Mutations in a minibinder against YopT

The starting design is an 89-residue minibinder modelled against YopT, an uncharacterized SPbeta prophage protein from Bacillus subtilis.

Starting design: MYLTYFTLSIAAEEGEIDVEKVKMVLKQMEKDVGEPKGIEFVFIFAWEDGGYQYFVVFAKDKDGEAAWYEAKYDKDDNFIESIIYATLN

Target: MAGYLNNIALNLEIVLKNKADSPEVSETLVTRICENLLLSKEVSFLKADGSVENFKLSDMEYEITNTEELPE

In silico complex, binder last:
């Protein structure tokens, strides 16, 4: 019997708050984090009922969209 | 302090569950950051590099508080270090 292959596509929008000397340094940190994430082979999703689904990544891309300064 | 916004676009297919690694990482996160009230969802990303295991946990609770937690382990599942980043909705 052929196995089931359930494909998923997700878009996650994420905001990281960080201490940096400039917006360029903040984006460099996020770029480093995202470049490491591109190495990911798996992602697990923990549902509210406590069950876990595991997925093999076939592709991941990131895009930095904006950086804002927060008041001290 | 800066907020940097980014998107992750993910394509994936159903895989096998390694529940023990998930439990290990979440237990370490609880130790380092404390137990969040009522987790609404958690994504855990995993990779291997240079003989080490890396995990990133993106977790959000019912109050809208979110965390980005990164952990490094050796190949024998010994914890080496972690880094914690705050996130905003």
């Amino acid at each position: 019997m052929a196995g089931y292959l359930n494909n998923i596509a997700l878009n996650l929008e994420i905001v990281l708050k960080n201490k940096a000397d400039s917006p360029e340094v903040s984006e460099t940190l996020v770029t480093r984090i995202c470049e490491n994430l591109l190495l990911s082979k798996e992602v697990s999703f923990l549902k509210a009922d406590g069950s876990v689904e595991n997925f093999k990544l076939s592709d991941m891309e990131y895009e930095i969209t904006n950086t804002e300064e927060l008041p001290e | 302090m800066y907020l940097t916004y980014f998107t992750l676009s993910i394509a994936a297919e159903e895989g096998e569950i390694d529940v023990e690694k998930v439990k290990m990482v979440l237990k370490q996160m609880e130790k380092d950051v404390g137990e969040p009230k009522g987790i609404e969802f958690v994504f855990i990303f995993a990779w291997e590099d240079g003989g080490y295991q890396y995990f990133v946990v993106f977790a959000k609770d019912k109050d809208g508080e979110a965390a980005w937690y990164e952990a490094k382990y050796d190949k024998d599942d010994n914890f080496i270090e972690s880094i914690i980043y705050a996130t905003l909705n």

The binder's first strand runs between two target strands, forming backbone hydrogen bonds with both, while its second strand pairs with target residues Lys41 to Leu46. Binder Phe6, Leu8, Phe43, Phe45 and Trp68 meet a nonpolar surface that includes target Leu12, Ile14, Leu37 and Val43. Every structure and outcome here is computed rather than measured.

After T7S, is the binder predicted to bind the target more or less avidly? Apparently neither; binding looks unchanged. Either residue in this first-strand position makes a backbone hydrogen bond to target Glu63, so threonine's extra methyl group seems to matter little. The starting design is kept.

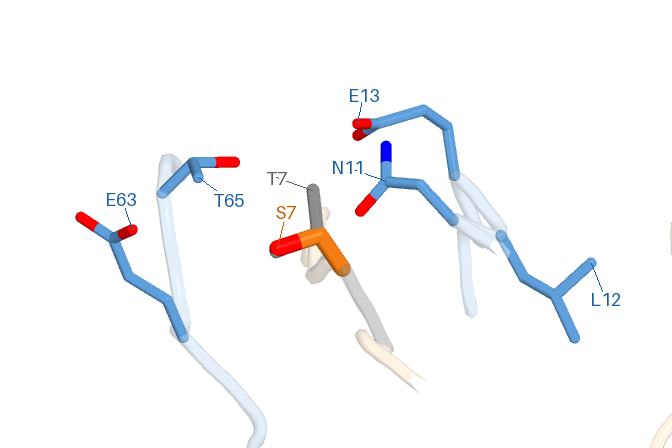
T7S, with the old side chain in gray, the new one in orange, and target residues including Asn11, Glu13 and Glu63 in blue. Each close-up shows one of several predicted models, with close polar atoms joined by dashes; the text follows the consensus of the predictions, so the two can differ.

Do E16P and G64N together make a better or a worse binder? Neither; it is predicted to stay comparable. In the binder's loop, Pro16 keeps glutamate's backbone bond to target Asn54. On the fourth strand, Asn64 bonds to the backbone of target Val15, where glycine had no steady contact, but without evident benefit. Neither mutation is retained.

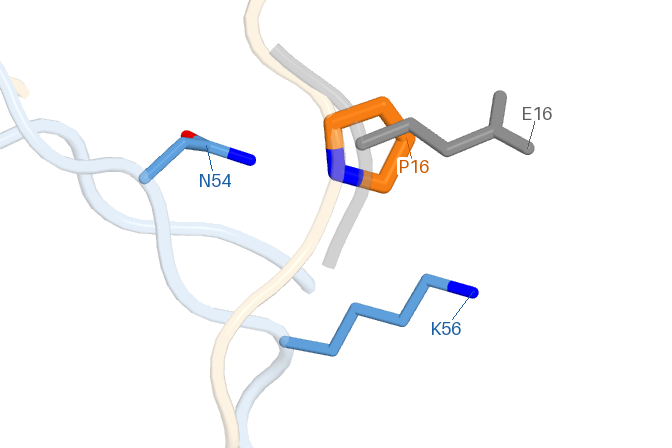
E16P beside target Asn54 and Lys56.

Gain, loss or no change from L8M? A predicted loss. Methionine keeps leucine's contacts with target Ile14 and Leu37 but trades Tyr62 for Met60. Branched leucine may fit this nonpolar site better than a longer, flexible chain does, and binder Leu8 stays.

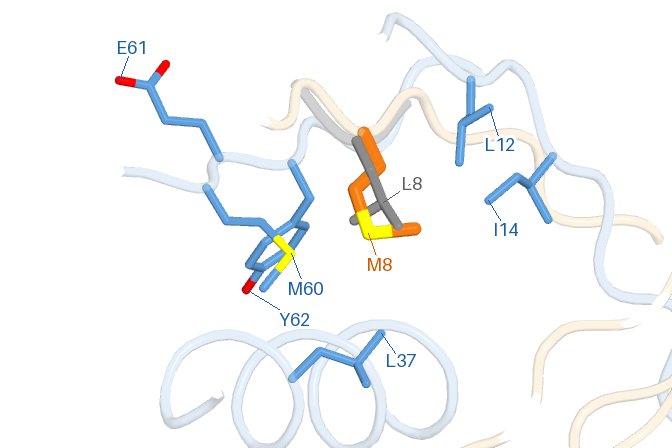
L8M among target Ile14, Leu37, Met60 and Tyr62.

Is the I17V variant likely to gain or lose affinity? It is predicted to gain slightly. This binder loop residue touches target Val52 and Asn54 both before and after shrinking, so the contacts do not explain the gain. The variant becomes the best design so far.

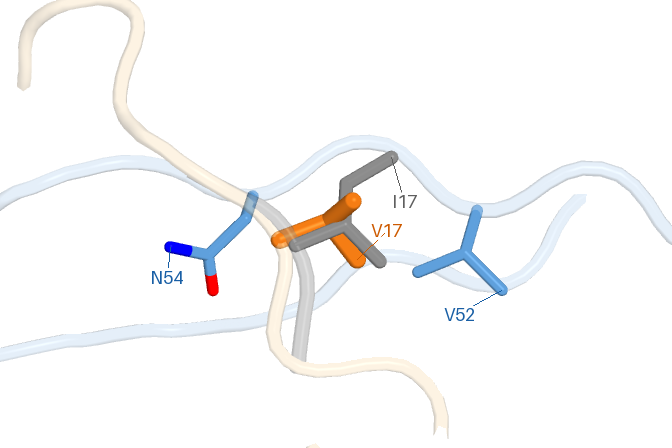
I17V beside target Val52 and Asn54.

With T4M and I10V added, is modelled binding more or less avid? Less avid, it seems. Binder Thr4 hydrogen-bonds to target Ser26 and Thr67, whereas methionine only rests against them. Binder Val10 keeps target Met60 and adds Leu57. Losing the hydroxyl is a plausible cause, although neither mutation is tested alone. Both are dropped.

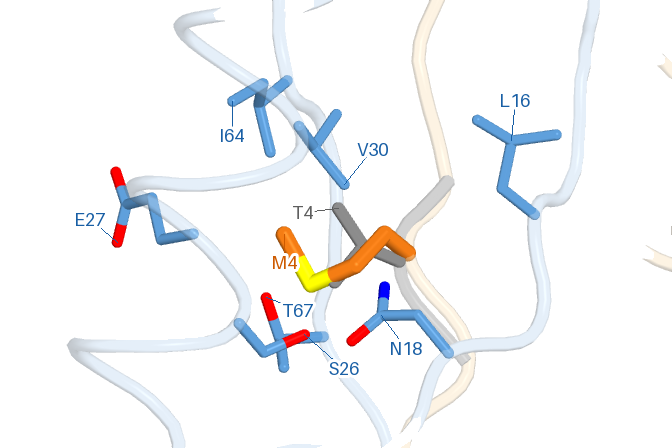
T4M among target Ser26, Val30, Ile64 and Thr67.

Does F6L make a better or a worse binder? A worse one, by prediction. Leucine still reaches target Ile14, Leu16, Cys34 and Ile64 but loses Val30 on the helix. The larger ring probably fills this space more fully, and binder Phe6 stays.

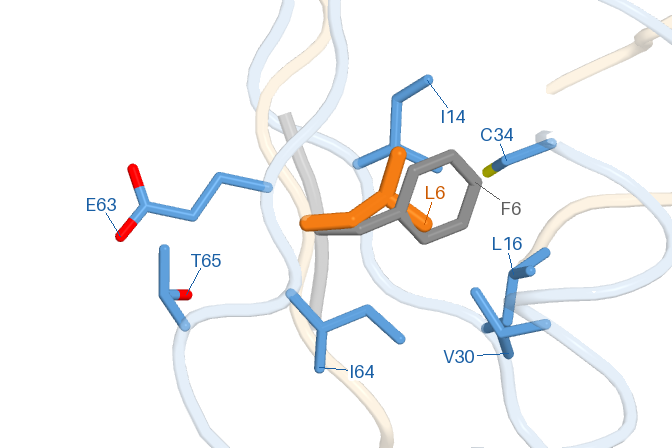
F6L among target Ile14, Leu16, Val30, Cys34 and Ile64.

Gain, loss or no change from M1H with Y2Q? No change is predicted. Binder His1 exchanges target Lys17 for Asn18. Binder Gln2 keeps most of tyrosine's neighbours, losing target Thr67 but hydrogen-bonding to the backbone of Ala20. This end of the binder appears to tolerate polar replacements, though neither is carried forward.

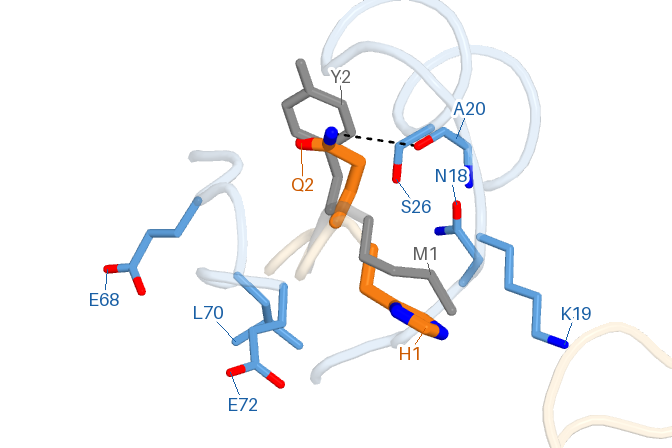
M1H and Y2Q near target Asn18, Lys19, Ala20 and Leu70.

Is the variant with S9Y and I44S likely to gain or lose affinity? It is expected to lose affinity. Binder Tyr9 adds contacts with target Asn11 and Glu61 and a hydrogen bond to Glu63, while binder Ser44 preserves the backbone pairing with target Ser44. Nearby, binder Leu8 loses target Tyr62. The bulky ring may disturb the fit, or serine may support the second strand less well. The pair is discarded.

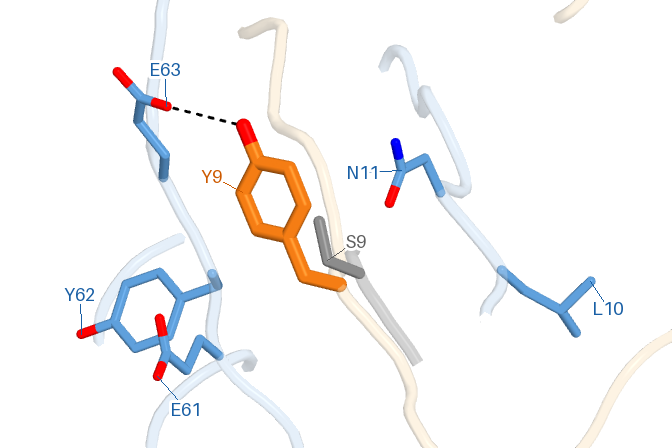
S9Y beside target Asn11, Glu61 and Glu63.

After A11K and A46F, is predicted binding more or less avid? Apparently neither; it looks unchanged. Both positions keep their backbone bonds, while binder Lys11 adds contact with target Asp59 and binder Phe46 with target Glu42. There seems to be room for larger side chains, but the best design so far still carries only I17V.

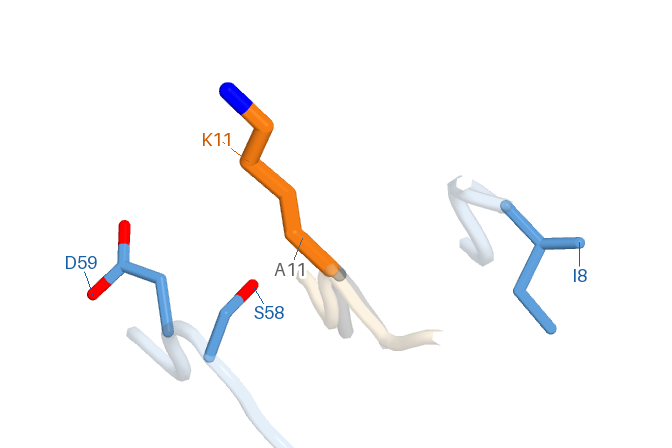
A11K near target Ile8, Ser58 and Asp59.

Do F6H and F45V make a better or a worse binder? A far worse one, as computed. The binder can no longer be placed reliably, so its new contacts are unknown. Previously, binder Phe6 lay among target Ile14, Val30 and Ile64, and binder Phe45 against target Leu37, Val43 and Met60. Making one polar and the other smaller plausibly undermines this hydrophobic core. Both are rejected.

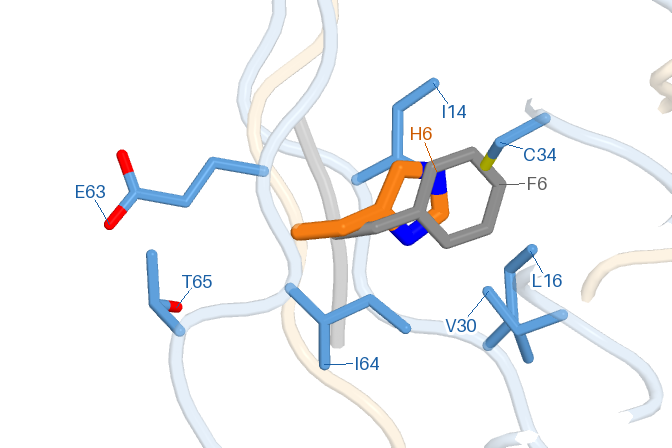
F6H with target Ile14, Val30, Cys34 and Ile64.

Gain, loss or no change from F6L with A11K? No change in predicted binding. Binder Leu6 lacks the ring's contacts with target Val30 and Cys34, while binder Lys11 again touches target Asp59. Since F6L alone fares worse, lysine appears to offset its cost, perhaps helped by the acidic neighbour. This pair is not adopted.

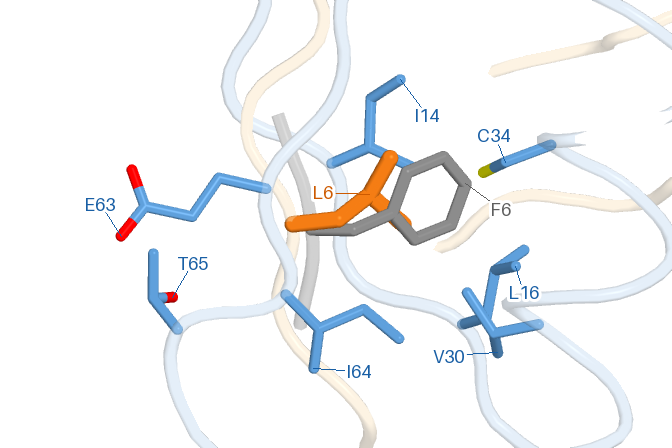
F6L with target Ile14, Leu16, Val30 and Cys34.

Is the variant with F6H and F43R likely to gain or lose affinity? It is predicted to lose a great deal. No dependable arrangement of the complex emerges. Binder Phe43 had rested against target Leu10, Leu12, Val43 and Phe45, an unlikely home for a charged arginine. Because F6H is also present in the earlier collapse, arginine's share of the harm is uncertain. Both phenylalanines stay.

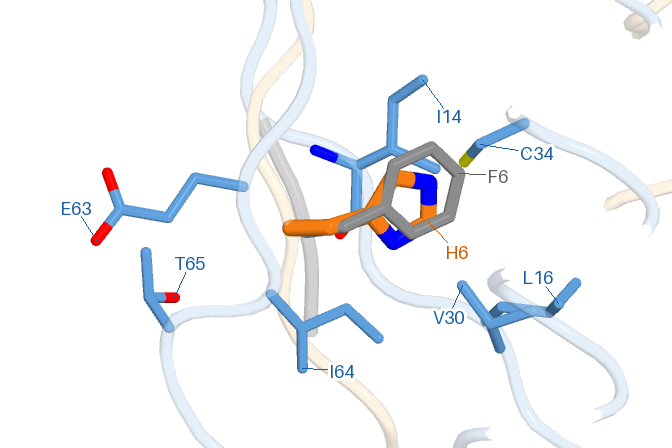
F6H with target Ile14, Leu16, Val30 and Ile64.

After Y2K and G15Y, does the modelled binder hold on more or less avidly? Apparently neither. Binder Lys2 keeps tyrosine's neighbours and adds a salt bridge to target Glu69 and a hydrogen bond to the Ala20 backbone. Binder Tyr15 newly reaches target Glu42, Phe55 and Lys56. The added contacts bring no clear advantage, and the mutations are left behind.

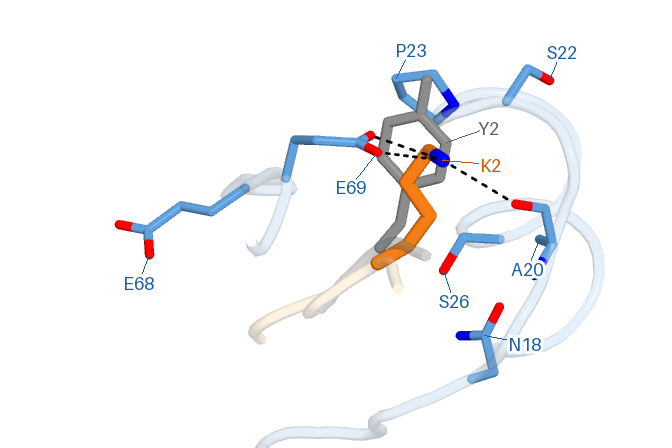
Y2K among target Ala20, Pro23, Ser26 and Glu69.

Do F58I and W68I make a better or a worse binder? A far better one, by prediction. On the binder's third strand, Ile58 touches target Ile14 as phenylalanine did. On the fourth, Ile68 retains target Ile33 but gives up tryptophan's contacts with Ile14, Leu16 and Leu37. These contacts alone do not explain the gain. Smaller, strand-favoring side chains may relieve crowding, though neither mutation can be credited separately. Both join I17V in the best design so far.

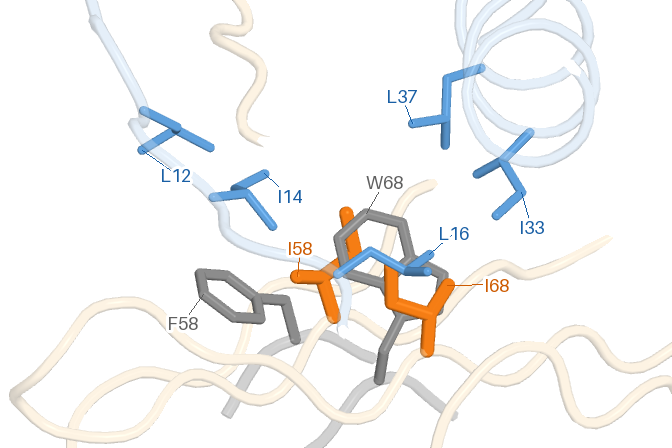
F58I and W68I near target Ile14, Leu16, Ile33 and Leu37.

Gain, loss or no change from L3I with G64P? A computed loss. Binder Ile3 keeps leucine's contacts and adds packing against target Glu68. Binder Gly64 by now bonds to the backbone of target Val15, and proline preserves that bond while touching Ile14 and Val15. Proline's rigidity, or the lost hydrogen bond from binder Tyr5 to target Glu68, could contribute. Neither mutation is kept.

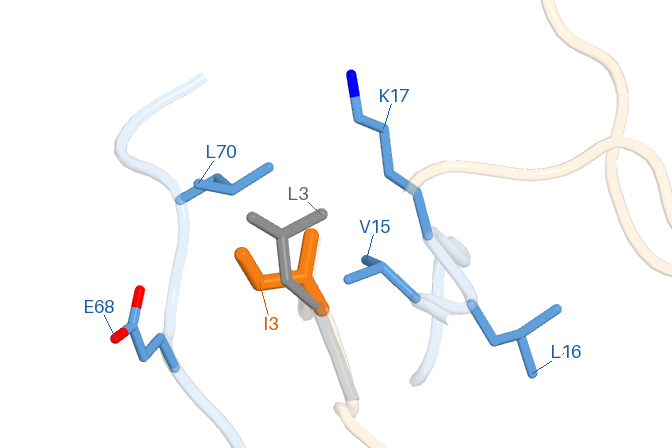
L3I among target Val15, Lys17, Glu68 and Leu70.

Is the variant with A11K and G64N likely to gain or lose affinity? It is expected to gain slightly. With their backbone bonds intact, binder Lys11 adds contact with target Asp59 and binder Asn64 with target Glu13. Polar side chains plausibly suit these acidic neighbours, but both mutations appear in earlier rounds that come out level, so any benefit probably depends on context. Both are carried forward.

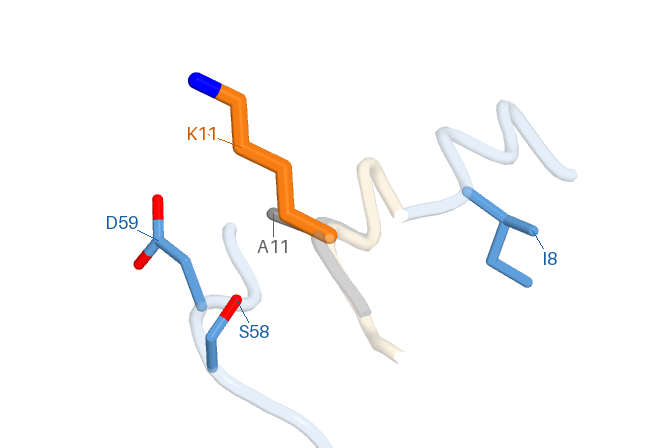
A11K beside target Ser58 and Asp59.

The best design overall carries A11K, I17V, F58I, G64N and W68I. It is predicted to bind far better than the start, with a confidently modelled interface.

Final design: MYLTYFTLSIKAEEGEVDVEKVKMVLKQMEKDVGEPKGIEFVFIFAWEDGGYQYFVVIAKDKDNEAAIYEAKYDKDDNFIESIIYATLN

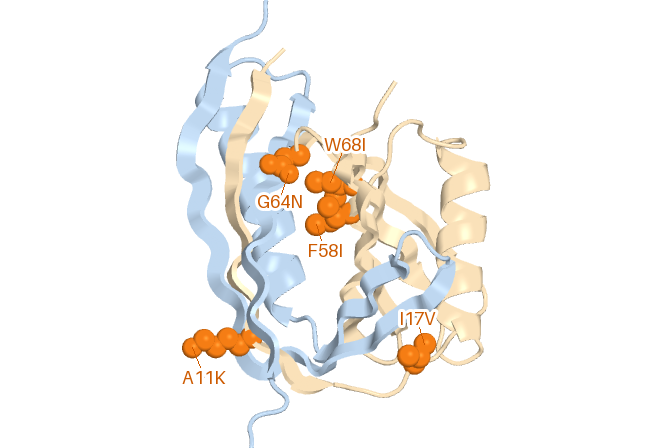
The final complex, with the target in pale blue, the binder in pale orange and side chains that differ from the start as orange spheres.

Against YopT, the predictions favor a binder whose first two strands pair with the target's backbone and supply a hydrophobic core through binder Phe6, Leu8, Phe43 and Phe45. Beside that core, they strongly prefer isoleucines at binder positions 58 and 68, taken together, to large aromatics. Smaller preferences are for valine at 17 and for lysine at 11 paired with asparagine at 64, and a hydrogen-bonding threonine at 4 appears worth keeping.

Binder positions 1, 2, 7, 15, 16 and 46 tolerate the replacements tried. The predictions most disfavor paired changes that put polar, charged or smaller residues in place of the core phenylalanines. They also argue against L8M, F6L on its own, and the pairs T4M with I10V, S9Y with I44S, and L3I with G64P, even where these add contacts.